# Fitting a nanobody to HECTD4

This site on HECTD4, a probable human E3 ubiquitin-protein ligase, mixes nonpolar and charged side chains across helices and loops. Burying a nonpolar group releases water favorably, whereas burying a charge is costly without a partner. Which side chains suit such a surface?

Target sequence: SGGDPTYAFNIRFTGEEVHGTSGSFRHFLWQVCKELQSSSLSLLLLCPSSAVNKNKGKYILTPSPITYGEEQLLHFLGQLLGIAIRADVPLPLDLLPSFWKTLVGEPLDPEQDLQEADILTYNYVKKFESINDETELEALCAEIASQHLATESPDSPNKPCCRFTYLTMTGEEVELCSRGRHILVAWENKDIYAAAIRSLRLRELQNVECVTAVRAGLGSIIPLQLLTMLSPLEMELRTCGLPYINLEFLKAHTMYQVGLMETDQHIEFFWGALEMFTQEELCKFIKFACNQERIPFTCPCKDGGPDTAHVPPYPMKIAPPDGTAGSPDSRYIRVETCMFMIKLPQYSSLEIMLEKLRCAIHYREDPLSG

Starting nanobody sequence: ELQLVESGGGLVQAGGSLTVSCAASGFTFSDYWMGWSRQAPGKERELVAGIGTGGSTYYADTVKGRFTISRDNAKNTLYLQMNSLKPEDTAMYYCAKGHSDIFTGPDYWGQGTQVTVSG

The two are predicted to dock like this:
């Protein structure tokens, strides 16, 4: 249909020949991932716990009935995951652990995964589970009724607190059982009510139809039958890399071009400046330097022995600038993103290095600059 | 230096059980997925079981429910417990060391151990 966002992603991938990557390709994948995690596509939903600063910025697959267009987008997401694996290009996707569990076929944990995805619902359910007598239940239901009146929601002006209904993660009120809108929560059924809410959330997280579509796309790139050998964490690492920048790891694997040494004064300023960066700033630095927000997860070298598995496939390199015109302090940092190479002027102080690095990461997010 | 040494093969009656094992050396065993491939006369080598670094497993449909793969990282040893054996399970069984990219397939095999199921 016209206006369907899937037309924006009608891109063909060959899979077989995705080799070490240009800066343009990495920037393209970054843009696609940002768009997938935007409110304009409704494919991914920020997990409810993010509203209370738990798992902030983590997404799940939107738990809603799947349309044909959404099925195609989910298939495409699966293809992206496969391409990330084959190309060693980490995708900047921030997906909840429950997604990775369902992708590889590991069962969800009804306590941990619910708590991580939706702490407010978890706490609500735990309140009902902890009640030991009918007086406590009556007090809780009165408290809930008071909160609904105070919220002034037009969708619940007469919502009797504690009927067998609940809001889905997308905000739709659904019945927890047949004729749930007509069933009051009472002492004799409070545990069934709590269990029904748990079941609702766990079904939303399991999201069988959406996960099936993602797996179909992934299967067009890699053999799905082997996924059962991966843990959820391993799958996340192979597709998305580490979600944080480990500065000591980066420093330990940085190479210095001819004429430079780790102990050179401006190199010490460089690392000193990066030690002052927040994780957000470090991600922008990596994006500036090689057109991706994450350092690739280390894959063993094909020709290396067993113990070379910890070498990055393309380490960061620091090189002198191409020219010598003018004062070093007046020059800008240049990069060759395809090579992960930083052409670093011999700045005269930490303060200048910090200023120049911050300038580069805030004003030069163009992947073709260099 | 890198070595995979299989043992435990032999002749067994249909319906019987057998355990084969693989002693690994020359690499950091816990960093790699491991598996068992088999090759019957006139057939291509097939992966029948695999186990990831975290212990998650794969089984081919022809053996699922009958075979169990396990690993002991402290002993650098891989095991395959084969139950309810059938004559079609007769094959040379190879210990396989995986590539770090699980989807590239194994990058090293042992010499194999023969399993023959009679009856």
């Amino acid at each position: 249909s016209g206006g369907d966002p899937t037309y924006a992603f009608n891109i063909r991938f060959t899979g077989e020949e995705v080799h070490g990557t240009s800066g343009s390709f990495r920037h393209f994948l970054w843009q696609v991932c940002k768009e997938l995690q935007s409110s304009s596509l409704s494919l991914l939903l920020l997990c409810p716990s993010s509203a209370v600063n738990k798992n902030k910025g983590k997404y799940i697959l939107t738990p809603s009935p799947i349309t044909y267009g959404e099925e195609q987008l989910l298939h495409f997401l699966g293809q992206l995951l496969g391409i990330a694996i084959r190309a060693d290009v980490p995708l900047p996707l921030d997906l909840l652990p429950s997604f990775w569990k369902t992708l590889v076929g590991e069962p969800l944990d009804p306590e941990q995964d619910l708590q991580e995805a939706d702490i407010l619902t978890y706490n609500y359910v735990k309140k009902f589970e902890s009640i030991n007598d009918e007086t406590e239940l009556e007090a809780l239901c009165a408290e809930i009724a008071s909160q609904h009146l105070a919220t002034e929601s037009p969708d619940s002006p007469n919502k009797p607190c504690c009927r067998f209904t609940y809001l889905t993660m997308t905000g739709e009120e659904v019945e927890l059982c047949s004729r749930g809108r007509h069933i009051l929560v009472a002492w004799e059924n409070k545990d069934i009510y709590a269990a029904a809410i748990r079941s609702l959330r766990l079904r939303e997280l399991q999201n069988v139809e959406c996960v099936t579509a993602v797996r179909a796309g992934l299967g067009s790139i890699i053999p799905l039958q082997l996924l059962t050998m991966l843990s959820p964490l391993e799958m996340e690492l192979r597709t998305c890399g580490l979600p944080y920048i480990n500065l000591e790891f980066l420093k330990a694997h940085t190479m210095y071009q001819v004429g430079l040494m780790e102990t050179d004064q401006h190199i010490e300023f460089f690392w000193g400046a990066l030690e002052m960066f927040t994780q957000e700033e470090l991600c922008k630095f990596i994006k500036f330097a090689c057109n991706q927000e994450r350092i690739p997860f280390t894959c063993p070298c094909k020709d290396g022995g067993p113990d070379t598995a910890h070498v990055p496939p393309y380490p960061m390199k620091i090189a002198p600038p191409d020219g010598t015109a003018g004062s070093p302090d007046s020059r800008y940092i240049r990069v060759e993103t395809c090579m992960f190479m930083i052409k670093l002027p011999q700045y005269s102080s930490l303060e200048i290095m910090l200023e120049k690095l911050r300038c580069a990461i805030h004003y030069r997010e163009d992947p073709l600059s260099g | 230096e890198l070595q995979l040494v299989e043992s435990g093969g032999g002749l067994v009656q249909a319906g019987g059980s057998l355990t084969v094992s693989c002693a690994a050396s020359g690499f950091t065993f816990s960093d790699y997925w491991m598996g068992w491939s088999r090759q019957a006369p006139g057939k291509e080598r097939e992966l029948v079981a695999g186990i990831g670094t975290g212990g998650s497993t794969y089984y081919a449909d022809t053996v699922k429910g009958r075979f169990t793969i396990s690993r002991d990282n402290a002993k650098n040893t891989l095991y395959l417990q084969m139950n309810s054996l059938k004559p079609e399970d007769t094959a040379m069984y190879y210990c396989a060391k995986g590539h770090s990219d699980i989807f590239t397939g194994p990058d090293y095999w042992g010499q194999g151990t023969q399993v023959t199921v009679s009856g």

All structures and outcomes here are computed, so each verdict reflects a predicted interface rather than a measured affinity. Numbering runs sequentially along each chain, not by an antibody scheme. Each step alters the template, the best binder so far. The starting nanobody cannot be placed reliably on the target.

## Step 1

What does p.Ser56Trp + p.His99Trp + p.Asp101Glu do in CDR2 and CDR3?

Prediction: The variant is an equally poor predicted binder. Two large aromatics and a longer acid still give no dependable placement, leaving no contacts to interpret. The template stays.

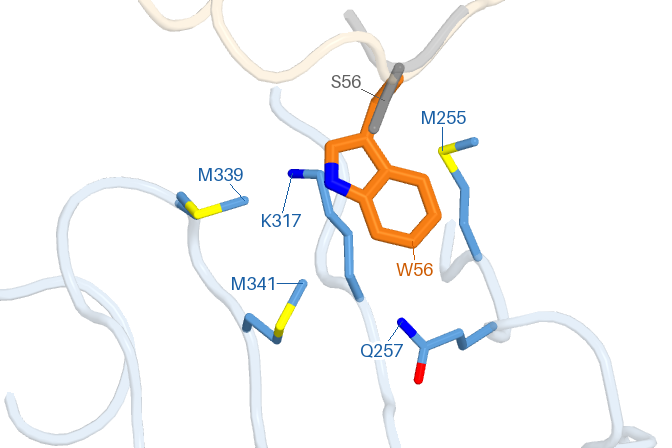
The p.Ser56Trp site near target Met255, Met339 and Met341, with the old binder overlaid on the new pose (old side chain gray, new orange, target blue). The close-ups each come from a single predicted structure, whose polar contacts are dashed; a bond that most other predictions lack is treated as absent in the text.

## Step 2

How does p.Gly26Leu + p.Asp31His + p.Thr53Lys + p.Phe103Trp, spanning all three CDRs, fare?

Prediction: Predicted binding remains just as poor. Added bulk and a more positive charge leave the placement uncertain, and nothing is carried forward.

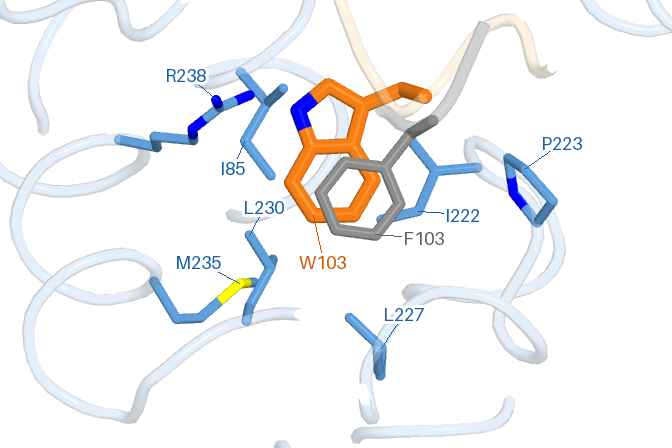
The p.Phe103Trp site near target Ile85, Ile222 and Leu230, with the old binder overlaid on the new pose.

## Step 3

What follows from p.Gly52Ser + p.Ser56Arg + p.His99Ser + p.Phe103Trp in CDR2 and CDR3?

Prediction: Predicted binding is far stronger, and this becomes the template. A defined interface appears. In CDR2, Arg56 forms a salt bridge with target Glu106 and lies against target Met229, Leu230 and Ser231, suiting arginine's charged tip and long hydrocarbon stem. Binder Ser52 also meets that methionine.

In CDR3, Trp103 rests among nonpolar target Ile85, Ile222, Leu227 and Leu230, while binder Ser99 has no lasting contact. No single substitution can take the credit, and Trp103 does not suffice in step 2.

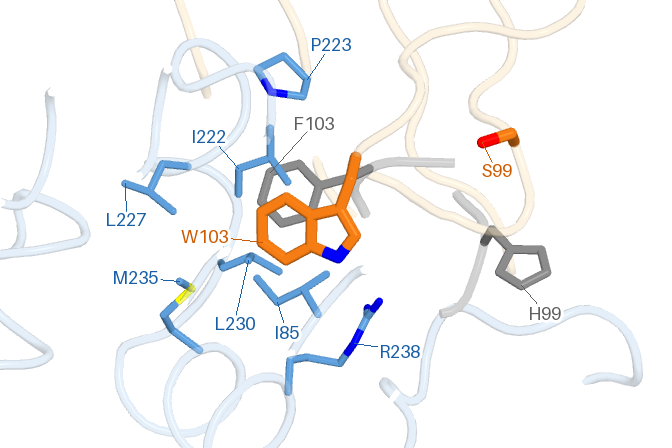
The p.Phe103Trp + p.His99Ser sites, with target Ile85, Ile222, Leu227 and Leu230.

## Step 4

What happens with p.Trp103Asp in CDR3?

Prediction: Predicted affinity is far lower. The ring's nonpolar contacts disappear, along with any reliable placement. Aspartate probably covers too little of the hydrophobic patch and is costly to strip of water. The template keeps Trp103.

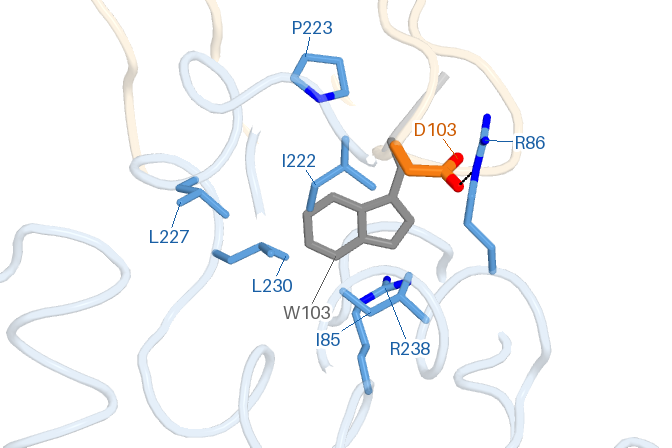
The p.Trp103Asp site, with target Ile85, Arg86, Ile222 and Leu230.

## Step 5

What happens with p.Trp103Phe at the same position?

Prediction: This is a better predicted binder and the new template. Phe103 retains target Ile85, Ile222 and Leu230 but gives up Leu227, so the smaller ring may simply fit more comfortably. Because phenylalanine is the starting residue, step 3's other three substitutions are together enough to establish the modelled interface.

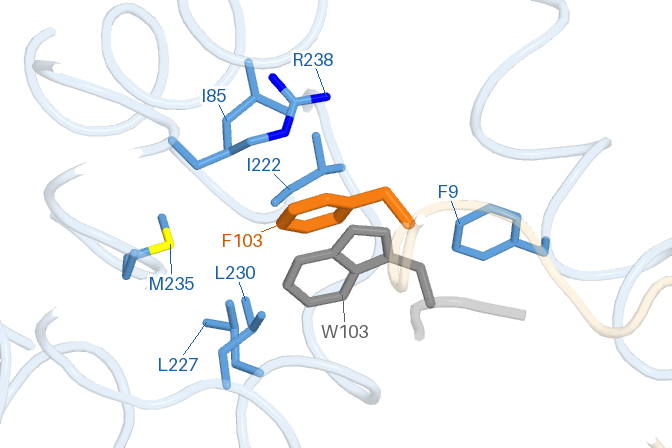
The p.Trp103Phe site, with target Ile85, Ile222, Leu227 and Leu230.

## Step 6

How does p.Asp31Ser + p.Tyr32Asn + p.Thr53Tyr in CDR1 and CDR2 compare?

Prediction: Predicted affinity is about the same, so the template stands. Binder positions 31 and 32 only graze the target beforehand and contribute little contact afterward. Tyr53, unlike threonine, leans on target Glu234 and hydrogen-bonds to it. The binder shifts, adding hydrogen bonds from its Lys97 to target Gly304 and from its Ser100 to target Arg238 and Pro300. These may merely replace bonds to water.

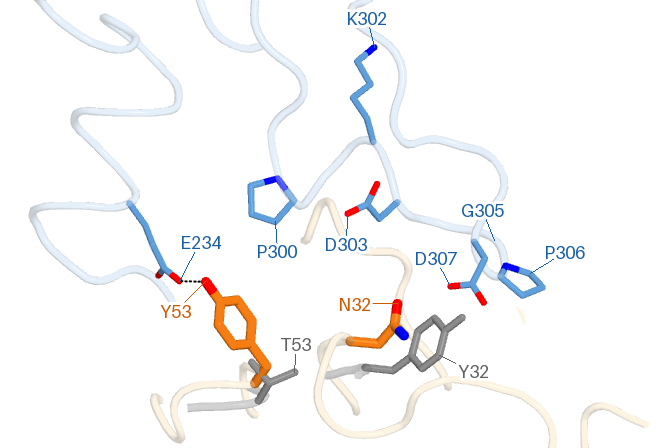
The p.Thr53Tyr + p.Tyr32Asn sites, with target Glu234, Lys302 and Asp303.

## Step 7

What does p.Gly54Arg do in CDR2?

Prediction: The variant comes out roughly level in the prediction and is not kept. Where glycine has no regular partner, Arg54 forms a salt bridge with target Glu234. The binder moves: its Tyr58 and Asp61 hydrogen-bond to target Gln225 and its Ser99 meets target Lys302, but its Trp33 leaves target Met229. Gains and losses may cancel.

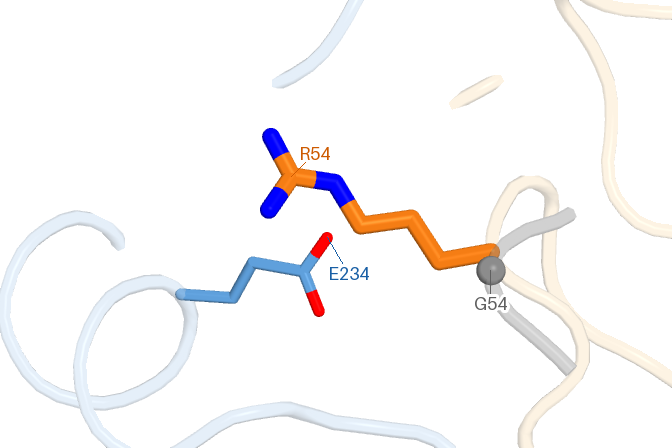
The p.Gly54Arg site, with target Glu234.

## Step 8

What follows from p.Asp31Ser + p.Tyr32Asn + p.Ser100Trp in CDR1 and CDR3?

Prediction: Predicted binding is essentially unchanged, and the template stays. Binder positions 31 and 32 remain marginal. Trp100 replaces an unengaged serine, reaching target Phe297, Cys299, Cys301 and Lys302 and hydrogen-bonding to the Cys301 backbone. In the shifted pose, binder Phe27 and Thr28 engage target Pro306 and Asp307, respectively. The contacts do not explain the lack of gain.

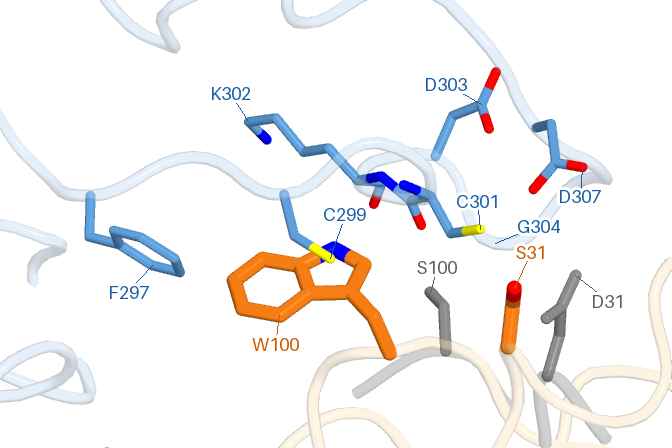
The p.Ser100Trp + p.Asp31Ser sites, with target Phe297, Cys299, Cys301 and Lys302.

## Step 9

How does p.Tyr32Asp + p.Tyr58Asn + p.Ser100Tyr + p.Ile102His, across all three CDRs, fare?

Prediction: It is a far poorer predicted binder and is discarded. In the template, Tyr58 lies against target Gln225 and Met229, and binder Ile102 against target Met229 and Leu230. The variant has no trustworthy placement. Making both positions more polar plausibly undoes that packing, though the four substitutions cannot be separated.

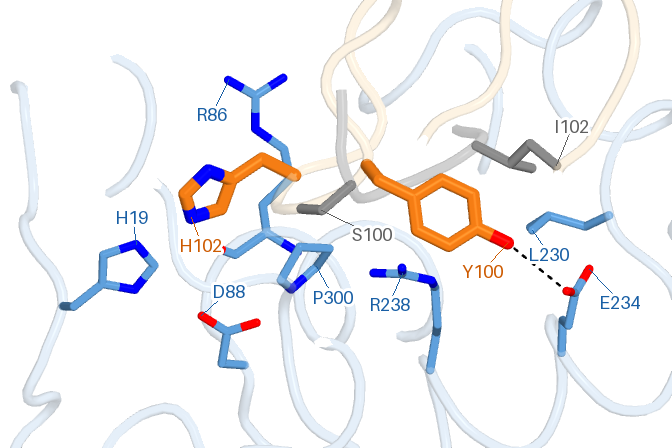
The p.Ile102His + p.Ser100Tyr sites near target Leu230, Glu234, Arg238 and Pro300, with the old binder overlaid on the new pose.

## Step 10

What does p.Gly50Ala + p.Gly54Arg + p.Ser99Thr + p.Ser100Tyr do in CDR2 and CDR3?

Prediction: It comes out ahead in the prediction, and all four substitutions enter the template. Ala50 presses against target Met229, which glycine only brushes. Two previously unengaged binder positions find partners: Arg54 meets target Lys302, and Tyr100 rests on target Cys299 and Pro300. Binder Thr99, like serine, has no persistent contact. The pose shifts, and binder Ser52 leaves target Met229.

The added methyl group and ring may improve nonpolar packing, but neither is isolated. Arg54 alone makes little difference in step 7, and Tyr100 also occurs in step 9's discarded combination.

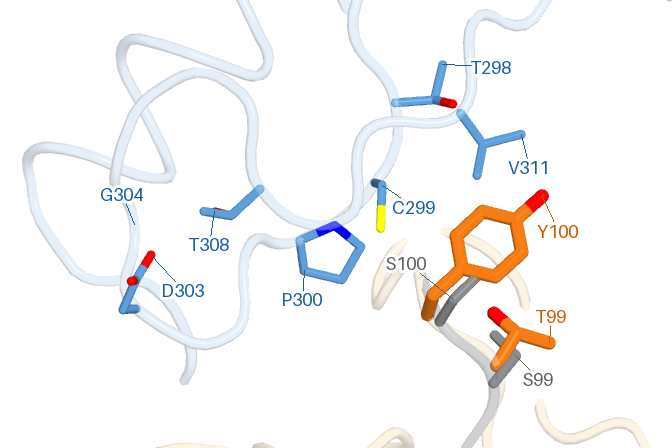
The p.Ser100Tyr + p.Ser99Thr sites, with target Thr298, Cys299 and Pro300.

## Step 11

What happens with p.Tyr100His in CDR3?

Prediction: Predicted binding is probably weaker, so Tyr100 stays. Histidine trades packing against target Cys299 and Pro300 for Cys301 and Lys302, and hydrogen-bonds to the target backbone from Pro300 through Asp303. As the binder moves, its Thr28 and Asp31 gain contacts on that loop, but its Phe103 loses target Arg238. The new polar bonds may not repay the lost packing.

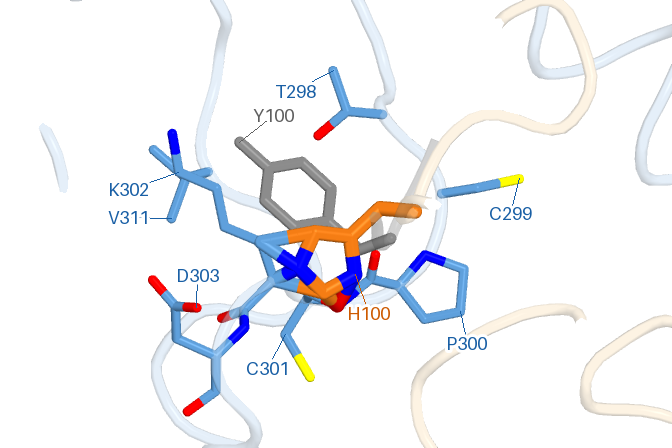
The p.Tyr100His site, with target Cys299, Pro300, Cys301, Lys302 and Asp303.

## Step 12

How does p.Tyr100Phe + p.Ile102Val in CDR3 compare?

Prediction: Predicted affinity hardly changes, and the template is retained. Phe100 keeps target Cys299 and exchanges Pro300 for His310. Val102 touches the same target residues as isoleucine: Leu226, Met229 and Leu230. Binder Arg45 gains a salt bridge with target Asp4, while binder Ser52 and Asp101 meet target Met229 and Pro300, respectively. Preserving aromatic and branched aliphatic character probably makes the pair tolerable.

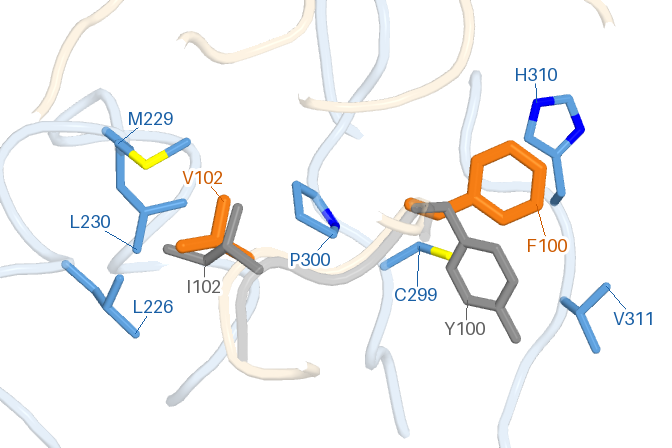
The p.Ile102Val + p.Tyr100Phe sites, with target Leu226, Met229, Leu230, Cys299 and His310.

## Step 13

What follows from p.Asp31Val + p.Ile51Trp + p.Ile102Trp, one in each CDR?

Prediction: The variant falls far behind in the prediction and is dropped. Where Ile102 nestles against target Leu226, Met229 and Leu230, tryptophan only skims Leu226. Binder position 51 grazes target Met229 either way. The pose shifts, separating binder Phe103 from target Arg238. New contacts, including binder Val31 and Thr28 with target Lys302, do not compensate. Trp102 may be too bulky, although Trp51 could also disturb the binder's own packing.

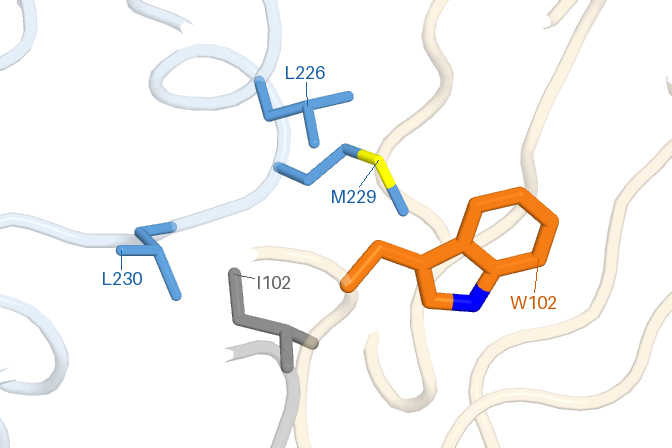
The p.Ile102Trp site, with target Leu226, Met229 and Leu230.

## Step 14

What does p.Ser30Asp do in CDR1?

Prediction: The variant is a comparable predicted binder, and the template stays. Neither side chain consistently reaches the target, so the added charge probably remains in water.

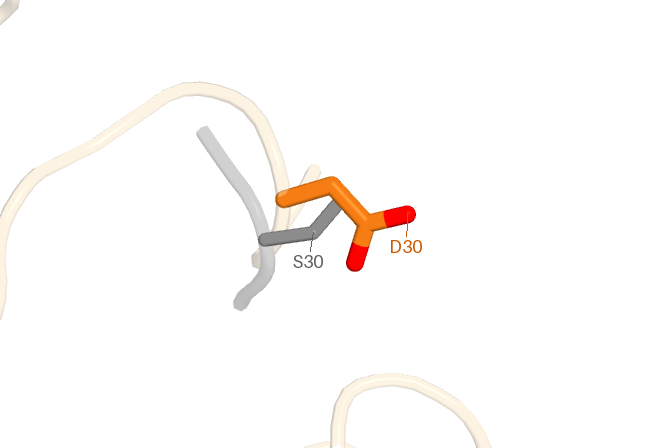
The p.Ser30Asp site, with no target residue close enough to draw.

## What the predictions favor

The best design is step 10's, a far better predicted binder than the start, with a moderately confident modelled interface. Relative to the start, it carries p.Gly50Ala + p.Gly52Ser + p.Gly54Arg + p.Ser56Arg + p.His99Thr + p.Ser100Tyr.

Final sequence: ELQLVESGGGLVQAGGSLTVSCAASGFTFSDYWMGWSRQAPGKERELVAAISTRGRTYYADTVKGRFTISRDNAKNTLYLQMNSLKPEDTAMYYCAKGTYDIFTGPDYWGQGTQVTVSG

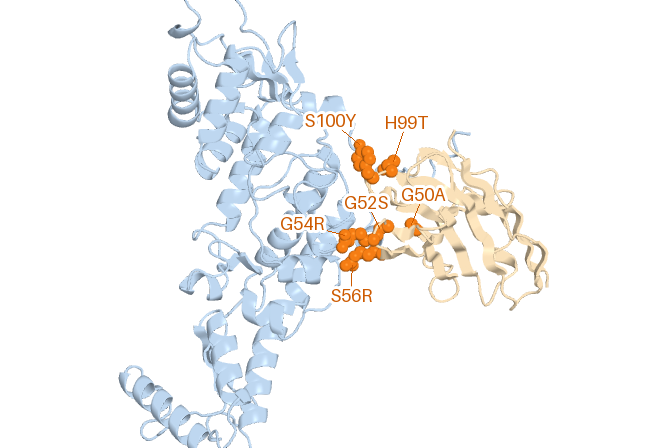
The whole final complex, with the target pale blue, the binder pale orange and side chains differing from the start as orange spheres.

The predictions favor a closely fitted hydrophobic center. Binder position 103 suits an aromatic ring against target Ile85, Ile222, Leu226 and Leu230, with phenylalanine ahead of tryptophan. Binder position 102 suits a compact, branched side chain, and binder Trp33, Ala50 and Tyr58 join it around target Met229.

Around that center, binder Arg56 pairs with target Glu106 and binder Asp101 with target Arg238, though neither salt bridge is tested alone. At binder position 100, tyrosine or apparently phenylalanine suits target Cys299, while framework Trp109 lies against the target's N-terminal residues.

The predictions disfavor aspartate at binder position 103 and probably histidine at 100. On evidence from combined substitutions only, they also discourage polar or bulky residues at 102 and losing the ring at 58. Extra peripheral hydrogen bonds or salt bridges bring little predicted gain, so preserving the nonpolar fit comes first.